Engineer: The surface this nanobody covers on its target, a RidA family protein, combines a hydrophobic stretch of helix with loops bearing tyrosines, methionines and charged side chains.

The target sequence is: MPETRAPENGKAEHRKHRTGSPFEQAAAYSRAVRKGQFVYVSGTTGYDYAAMEMPADVADQARNCLTTIAASLAALDASMSDIVQARYYVTKPEYFETVAPVLAEYLGGIDPAATMIVCDLIRPEMLIEIEVTAQLDQEKA

The starting binder is: EVQLVESGGGLVQAGESLRLSCAASGSLSDFSIVGWYRQPPGKQREGVAAIFFFGITDYAESVKGRFAISKANAKNTVYLQMNSLRPEDTAVYYCKVLLGTTSYWGQGTQVTVSS

Folding the sequences together gives this model.
């Protein structure tokens, strides 16, 4: 259970969200990090590690990515509506047409600044990885 | 197509050990995940132990320190060493692998731990 003690007075928010995934420990990273008004969510793939599954369809992988991202933001008191930048890494250019309806479903109306790149990912079954940065409104800096 | 055959189950007394084996028809190095699930009587199937890609392992809290997963690539076999067995470890144990996006399950092997 994460400790819920308040941050130091007068300092910018700094919290880390870790899911206990063995990858986080092995590669020394967090699922998401909040510093001040910004939340950085680590690159997220379509794996369901608890079920030991990876969907075959890139649209279903994208849904898994966005569902995980939503949960990661919520753990740090942010939401999908706070996303200001998104980067999409796909393994083939034709996947844009397949994932675009999913992106519209989860991010329509939020409309973050976005980049999509075609590249290899670290496993052949990974067809898409999504990285987002969120910015919350703060009363004072 | 991947076939998985579990063996090594049986009846043991609490505190004893068992080693389960899962022989695979494919190359273990091609699987992104290999692991063991169990289904206790009257309960849903639950994860026990897994080896993920890059050799990273994970265990259910209830078995940490008592169970060890390993694999022998030369034999295409995954193992589950179960030490200090308890009656609550009684279950059908299933081997599972993920090849790409396709999961394969074994038929299961019964482990019964008596007091």
């Amino acid at each position: 259970m994460p400790e819920t003690r308040a941050p130091e007075n007068g300092k910018a928010e700094h919290r880390k969200h870790r899911t206990g995934s063995p990858f986080e420990q092995a590669a020394a990273y967090s699922r998401a990090v909040r510093k001040g008004q910004f939340v950085y969510v680590s690159g997220t793939t379509g794996y369901d590690y608890a079920a030991m599954e990876m969907p075959a369809d890139v649209a279903d992988q994208a849904r898994n990515c966005l569902t995980t991202i939503a949960a990661s933001l919520a753990a740090l008191d942010a939401s999908m509506s706070d996303i200001v930048q998104a980067r999409y890494y796909v393994t083939k250019p034709e996947y844009f047409e397949t994932v675009a309806p999913v992106l519209a479903e989860y991010l329509g109306g939020i409309d973050p600044a976005a980049t999509m790149i075609v590249c290899d990912l670290i496993r052949p079954e990974m067809l898409i990885e999504i990285e987002v940065t969120a910015q919350l409104d703060q009363e004072k800096a | 197509e991947v076939q998985l055959v579990e063996s090594g189950g049986g009846l043991v007394q609490a505190g004893e050990s068992l080693r389960l084996s899962c022989a695979a028809s494919g190359s273990l190095s091609d699987f992104s995940i290999v692991g063991w699930y169990r289904q206790p009587p009257g309960k849903q199937r639950e994860g026990v132990a897994a080896i993920f890609f890059f050799g990273i392992t994970d265990y259910a809290e209830s078995v940490k320190g008592r169970f060890a997963i390993s694999k022998a690539n030369a034999k295409n076999t995954v193992y589950l060493q179960m030490n200090s067995l308890r009656p609550e470890d009684t279950a059908v144990y299933y081997c599972k692998v993920l090849l790409g996006t396709t999961s394969y399950w074994g038929q299961g092997t019964q482990v019964t731990v008596s007091s």

Numbering runs sequentially along each chain, not by an antibody scheme. How do the two meet?

Analyst: The binder's CDR2 lays Phe52, Phe53 and Ile56 around target Phe23. In CDR1, Ser32 hydrogen-bonds to target Glu125, while framework Tyr37 and CDR3 meet the loop around target Met52. Every structure and outcome here is computed rather than measured.

Engineer: With that as the baseline, tell me plainly whether Phe53 to Tyr helps or harms binding.

Analyst: Neither, really, in the prediction, so the baseline stays. Both rings rest against target Phe23, Tyr47, Arg123 and Met126. The added hydroxyl bonds to target Tyr49, perhaps only repaying the cost of leaving water.

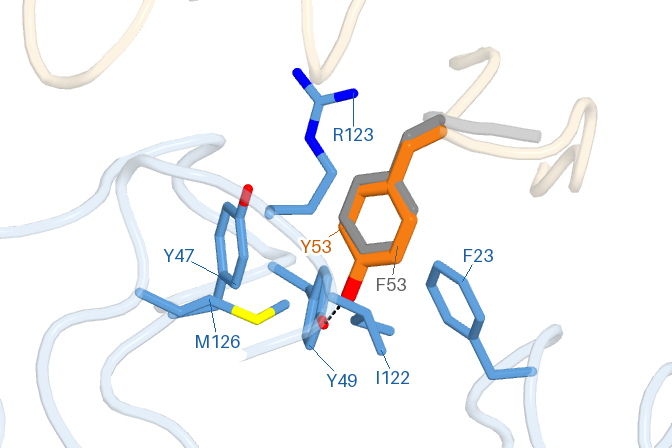
Binder Phe53 to Tyr, with the old side chain gray, the new one orange, and target residues including Phe23, Tyr47 and Tyr49 blue. Dashes in these pictures mark polar contacts in a single prediction; the description keeps to bonds found in a majority of the models.

Engineer: Should I prioritize Ser29 to Asp, in CDR1?

Analyst: Yes, predicted binding rises, and this becomes the baseline. Neither residue holds a lasting contact with the target, so the effect seems indirect. The binder repositions, and its Ser32 gains a hydrogen bond to target Arg123.

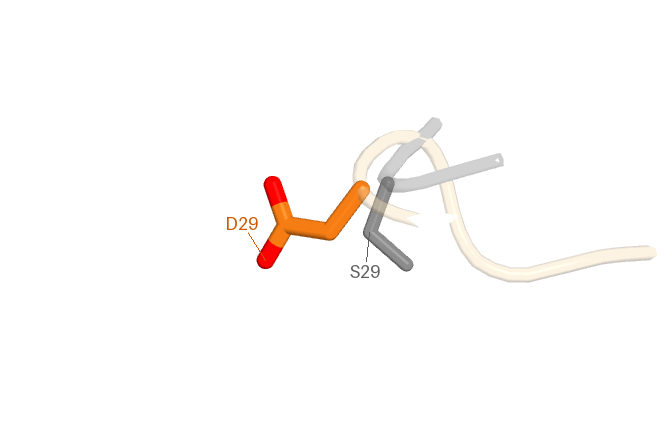
Binder Ser29 to Asp, with no target residue near enough to draw.

Engineer: Does combining Phe53 to Tyr, Asp58 to Asn and Leu99 to Arg lose affinity?

Analyst: No, it gains predicted affinity, and all three carry forward. In CDR2, Asp58 only grazes target Met52, whereas Asn58 hydrogen-bonds to the backbone of target Tyr49; an amide can donate a bond where a carboxylate cannot. Tyr53 keeps most of the old ring's contacts, and Arg99 in CDR3 makes no stable ones. No single edit can take the credit.

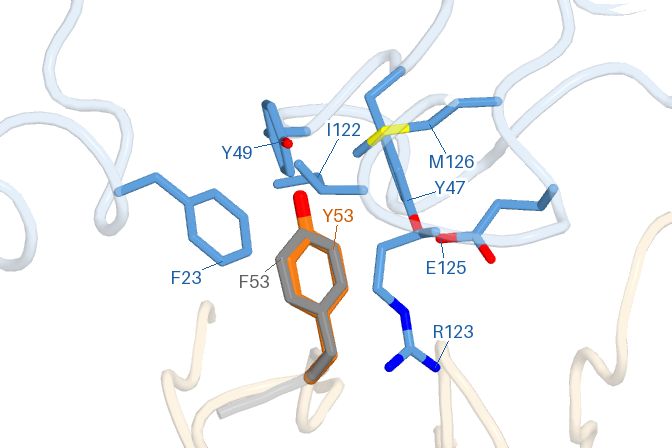
Binder Phe53 to Tyr among target Phe23, Tyr47, Arg123 and Met126.

Engineer: Does Tyr53 to Gln enhance binding?

Analyst: No, it reduces modelled binding. Glutamine still reaches target Tyr47 and Arg123 but gives up Phe23 and Met126, suggesting that a broad ring is needed to span these hydrophobic neighbours.

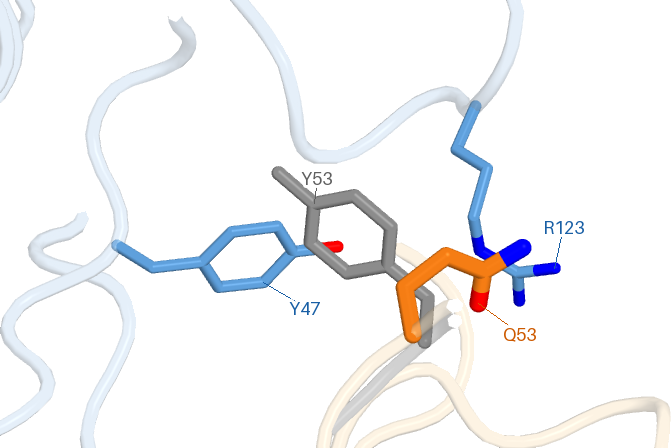
Binder Tyr53 to Gln beside target Tyr47 and Arg123, with the old binder overlaid on the new pose.

Engineer: Would Phe31 to Gln bind more weakly than the baseline, or more strongly?

Analyst: Probably neither; the predictions are roughly equal, and the edit is not kept. Phe31 in CDR1 just brushes target Arg123, while Gln31 lies against it and bonds to it through its own backbone. Binder Ser32 loses its hydrogen bonds, so gains and losses may cancel.

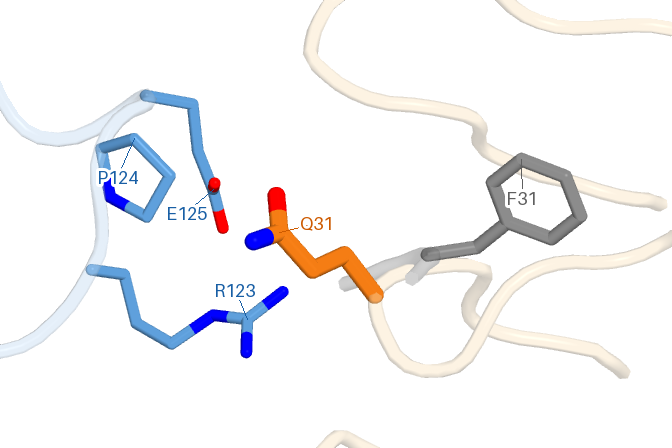
Binder Phe31 to Gln near target Arg123, Pro124 and Glu125.

Engineer: Does Ser32 to Arg help or harm?

Analyst: It harms predicted binding severely. Serine hydrogen-bonds to target Arg123 and Glu125, but with arginine the binder has no reliable placement. Despite the nearby glutamate, a long positive side chain plausibly crowds this spot and repels the target's arginine.

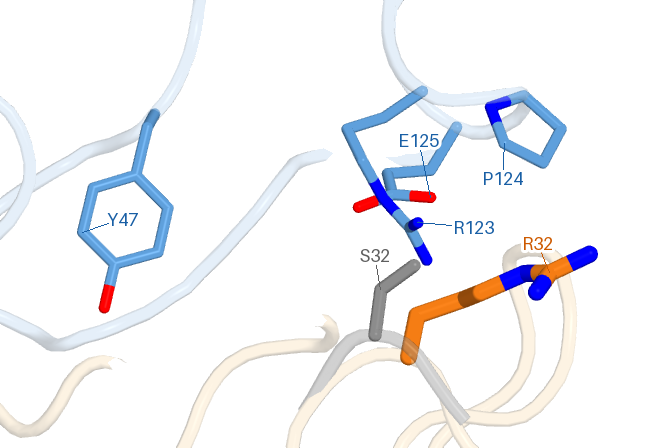
Binder Ser32 to Arg near target Tyr47, Arg123 and Glu125.

Engineer: Should I prioritize a design with Ile33 to Ala, Phe52 to Met and Tyr53 to Phe?

Analyst: No, expected binding falls steeply. In CDR1, Ala33 touches target Met52 in place of target Tyr47 and Glu53. The binder's new methionine and Phe53 both lack their predecessors' contact with target Phe23, and the whole binder shifts. Lost hydrophobic packing is a likely cause, though the edits cannot be separated.

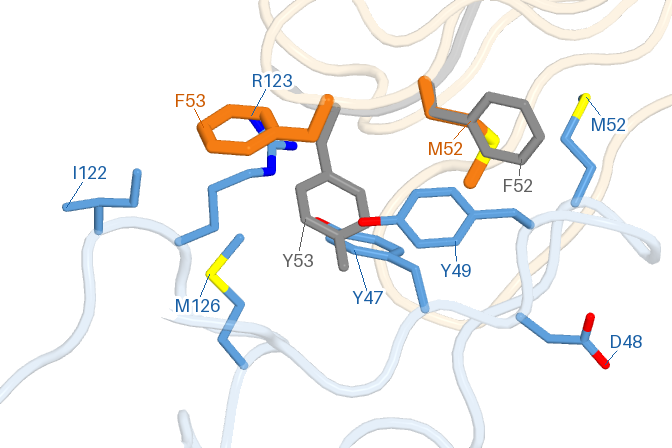
Binder Tyr53 to Phe and Phe52 to Met near target Tyr47, Tyr49 and Arg123, with the old binder overlaid on the new pose.

Engineer: Does a design with Ile33 to Thr, Ala50 to Phe and Ile56 to Thr lose affinity?

Analyst: Yes, the predicted loss is large, and no dependable bound arrangement emerges. In the baseline, Ile33 meets target Tyr47 and Glu53, binder Ala50 sits against target Met52, and Ile56 covers target Pro22 and Phe23. The threonines offer less hydrophobic surface and the phenylalanine may not fit; any of them could be responsible.

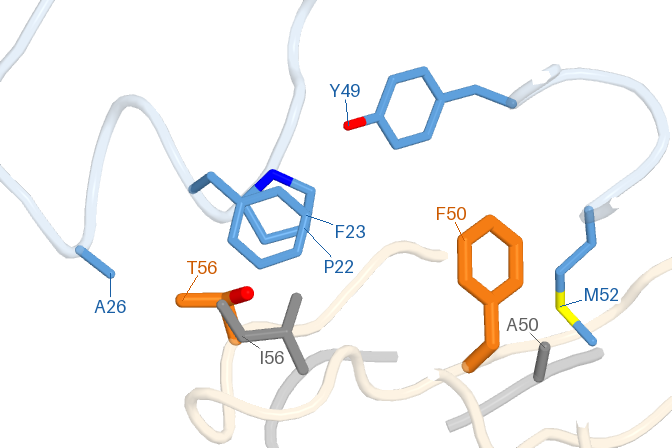
Binder Ile56 to Thr and Ala50 to Phe near target Pro22, Phe23 and Met52.

Engineer: Do Phe31 to Asn, Gly100 to Arg and Thr101 to Ser together enhance binding?

Analyst: No, they reduce computed binding. Asn31 gains a hydrogen bond to target Arg123. In CDR3, Ser101 bonds to the backbone of target Met54 and Pro55 but leaves target Leu127, while Arg100, like glycine, only skims the surface. Binder Ser32 loses its bonds, and the new polar contacts apparently fail to cover the combined costs.

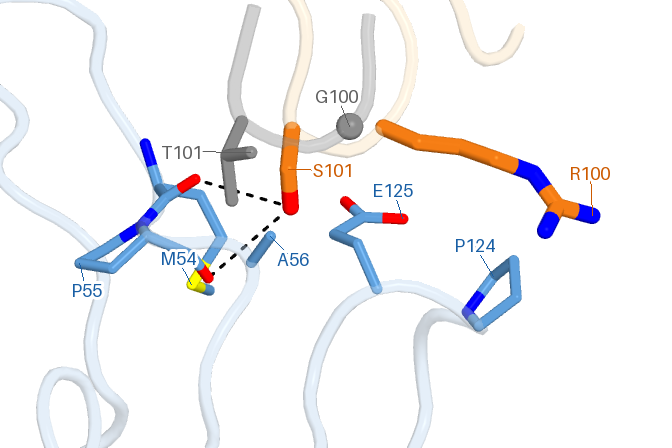
Binder Thr101 to Ser and Gly100 to Arg near target Met54, Pro55 and Glu125, with the old binder overlaid on the new pose.

Engineer: Would Phe52 to Lys make binding weaker or stronger?

Analyst: Weaker, the prediction says. Phenylalanine nestles among target Phe23, Tyr47, Tyr49 and Met52. Lysine only touches target Tyr47 and hydrogen-bonds to Tyr49. A flexible, charged chain seems a poor substitute in this largely aromatic site.

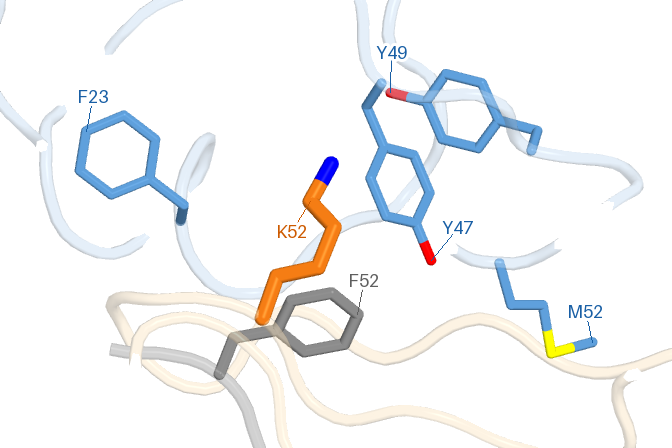
Binder Phe52 to Lys among target Phe23, Tyr47, Tyr49 and Met52.

Engineer: Tell me plainly whether Ile33 to Phe helps or harms.

Analyst: Neither, really; predicted binding is similar, so isoleucine stays. The ring trades contact with target Tyr47 and Glu53 for target Met52, apparently an even exchange.

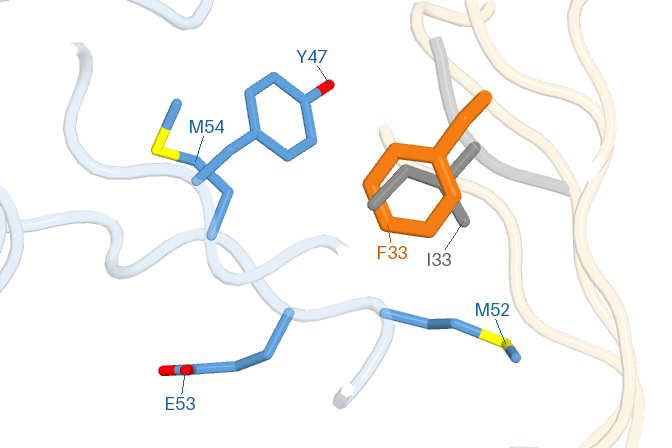
Binder Ile33 to Phe near target Tyr47, Met52 and Glu53.

Engineer: Should I prioritize Phe31 to Ala?

Analyst: Yes, modelled binding rises, making this the baseline. Either side chain scarcely reaches target Arg123, but the backbone of neighbouring binder Asp30 now hydrogen-bonds to it. Removing a bulky, little-used ring may let CDR1 settle more favorably.

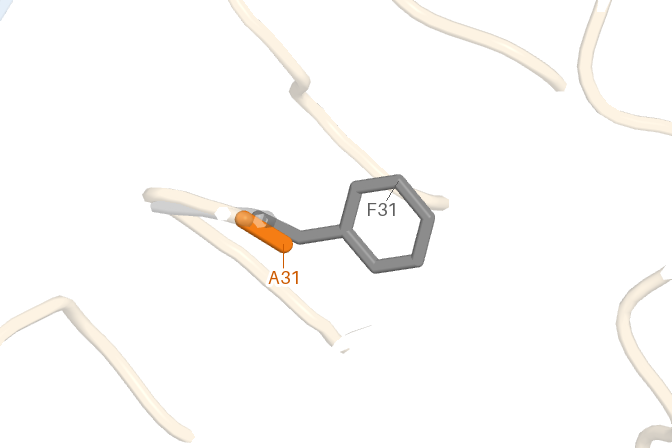
Binder Phe31 to Ala, with no target residue near enough to draw.

Engineer: Does Gly55 to Asp, in CDR2, lose affinity?

Analyst: No, it is predicted to gain affinity, and it joins the baseline. Neither residue keeps a contact with the target, so the contacts leave this unexplained.

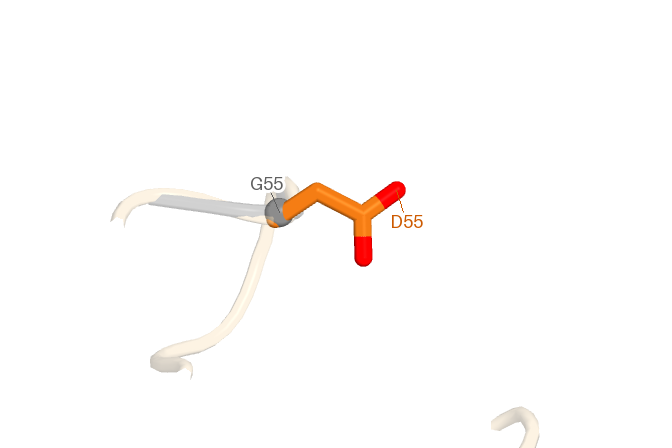
Binder Gly55 to Asp, with no target residue close enough to show.

Engineer: Does Phe52 to Trp enhance binding?

Analyst: No, it sharply reduces predicted binding. Tryptophan keeps phenylalanine's partners and adds target Pro22. However, binder Ile33 loses target Tyr47, and binder Tyr37 moves its hydrogen bond from the backbone of target Met52 to that of target Ala51. The larger ring may disturb the surrounding fit even as it touches more.

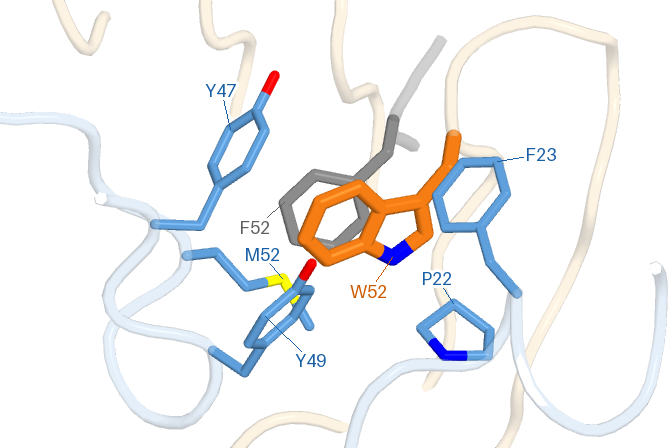
Binder Phe52 to Trp among target Pro22, Phe23, Tyr47, Tyr49 and Met52.

Engineer: Would Phe52 to Tyr, Tyr53 to Ala and Thr101 to Leu together make binding weaker or stronger?

Analyst: Much weaker, by prediction. Tyr52 picks up target Pro22 but loses target Met52. Ala53 keeps only target Arg123, surrendering the ring's other packing and its bond to target Tyr49. Leu101 gains contact with target Ala56, Glu125 and Leu127, which apparently cannot offset the CDR2 losses.

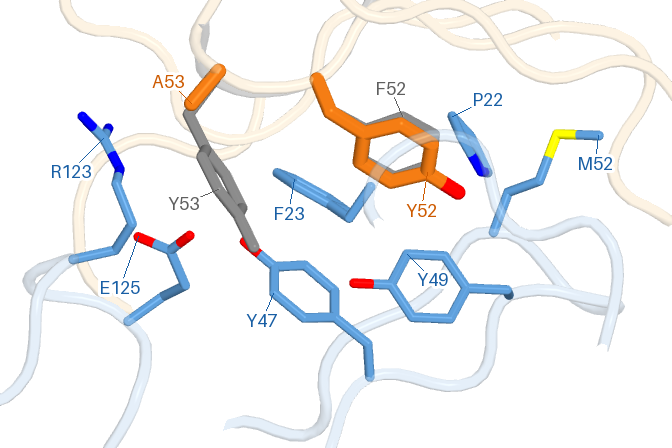
Binder Phe52 to Tyr and Tyr53 to Ala near target Phe23, Tyr47, Tyr49 and Arg123.

Engineer: Does Phe52 to Tyr alone help or harm?

Analyst: It harms modelled binding greatly. The ring retains target Phe23 and Tyr49 but loses target Tyr47 and Met52, and binder Ser32 loses its hydrogen bonds. The site seems unable to accommodate even an added hydroxyl.

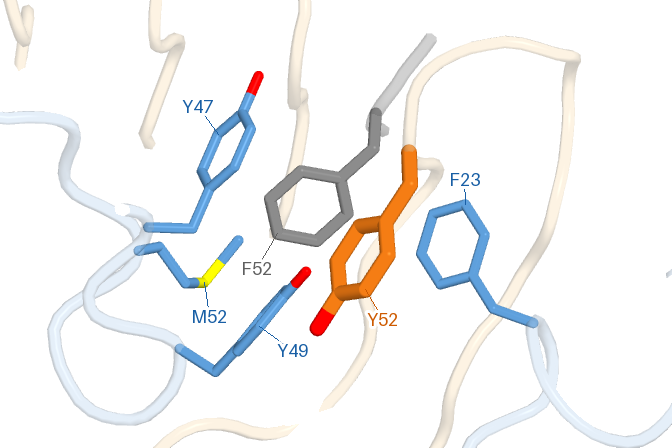
Binder Phe52 to Tyr among target Phe23, Tyr47, Tyr49 and Met52.

Engineer: Should I prioritize Leu98 to Ile, in CDR3?

Analyst: No, expected binding falls. Leucine leans on target Glu125, whereas isoleucine merely grazes target Met54, and binder Ser32 loses its bond to target Arg123. Branching nearer the backbone probably suits this space less well.

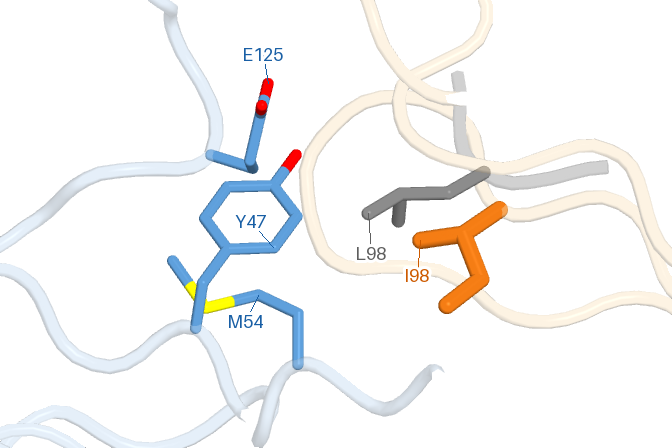
Binder Leu98 to Ile near target Tyr47, Met54 and Glu125.

Engineer: Does Ile33 to Phe lose affinity on the present baseline?

Analyst: Yes, this time predicted affinity is lost. Both side chains touch target Tyr47, but the backbone bond from binder Asp30 to target Arg123 disappears. The earlier baseline has no such bond to lose, which may explain why the same edit is neutral there.

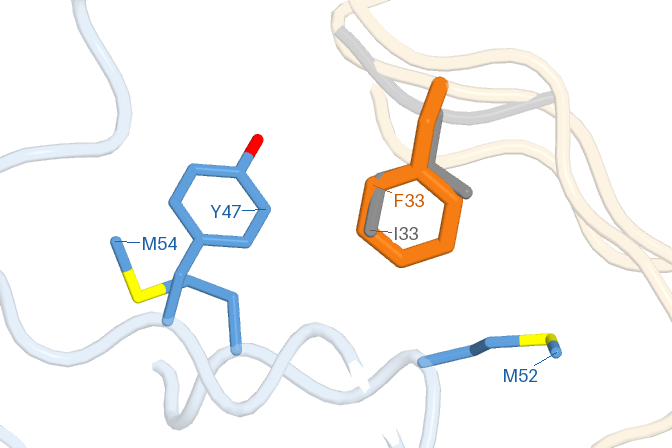
Binder Ile33 to Phe near target Tyr47, Met52 and Met54.

Engineer: Which design is best overall?

Analyst: The one carrying Ser29 to Asp, Phe31 to Ala, Phe53 to Tyr, Gly55 to Asp, Asp58 to Asn and Leu99 to Arg. It is predicted to bind far better than the start, with a confidently modelled interface.

Its sequence is: EVQLVESGGGLVQAGESLRLSCAASGSLDDASIVGWYRQPPGKQREGVAAIFYFDITNYAESVKGRFAISKANAKNTVYLQMNSLRPEDTAVYYCKVLRGTTSYWGQGTQVTVSS

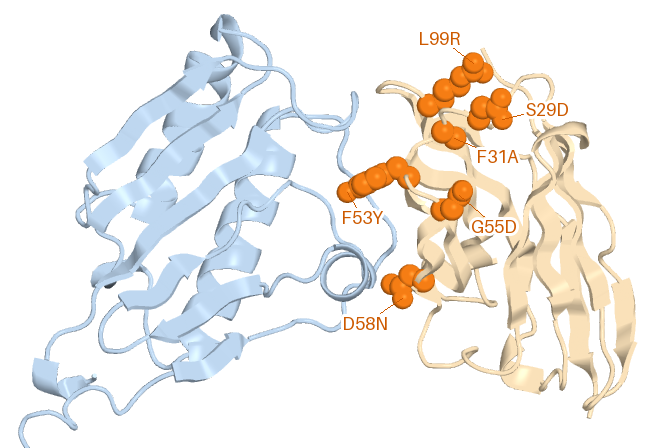
The whole final complex, with the target pale blue, the binder pale orange and side chains that differ from the start as orange spheres.

Engineer: What does this target want from a binder?

Analyst: The predictions favor an aromatic pair in CDR2 against target Phe23, Tyr47 and Tyr49: phenylalanine specifically at binder position 52, and tyrosine or phenylalanine at 53. They also favor small, polar Ser32 facing target Arg123 and Glu125, alanine at binder position 31, and the shapes of binder Ile33 and Leu98. Aspartates at binder positions 29 and 55 help without steady contact. Small Ala50, hydrophobic Ile56 and hydrogen-bonding Asn58 also appear to suit the binder, though that evidence comes from combined edits.

They argue against adding charge, bulk or a hydroxyl at binder position 52, removing the ring at 53, or placing arginine at 32, and against counting a new contact as a gain before checking what it displaces.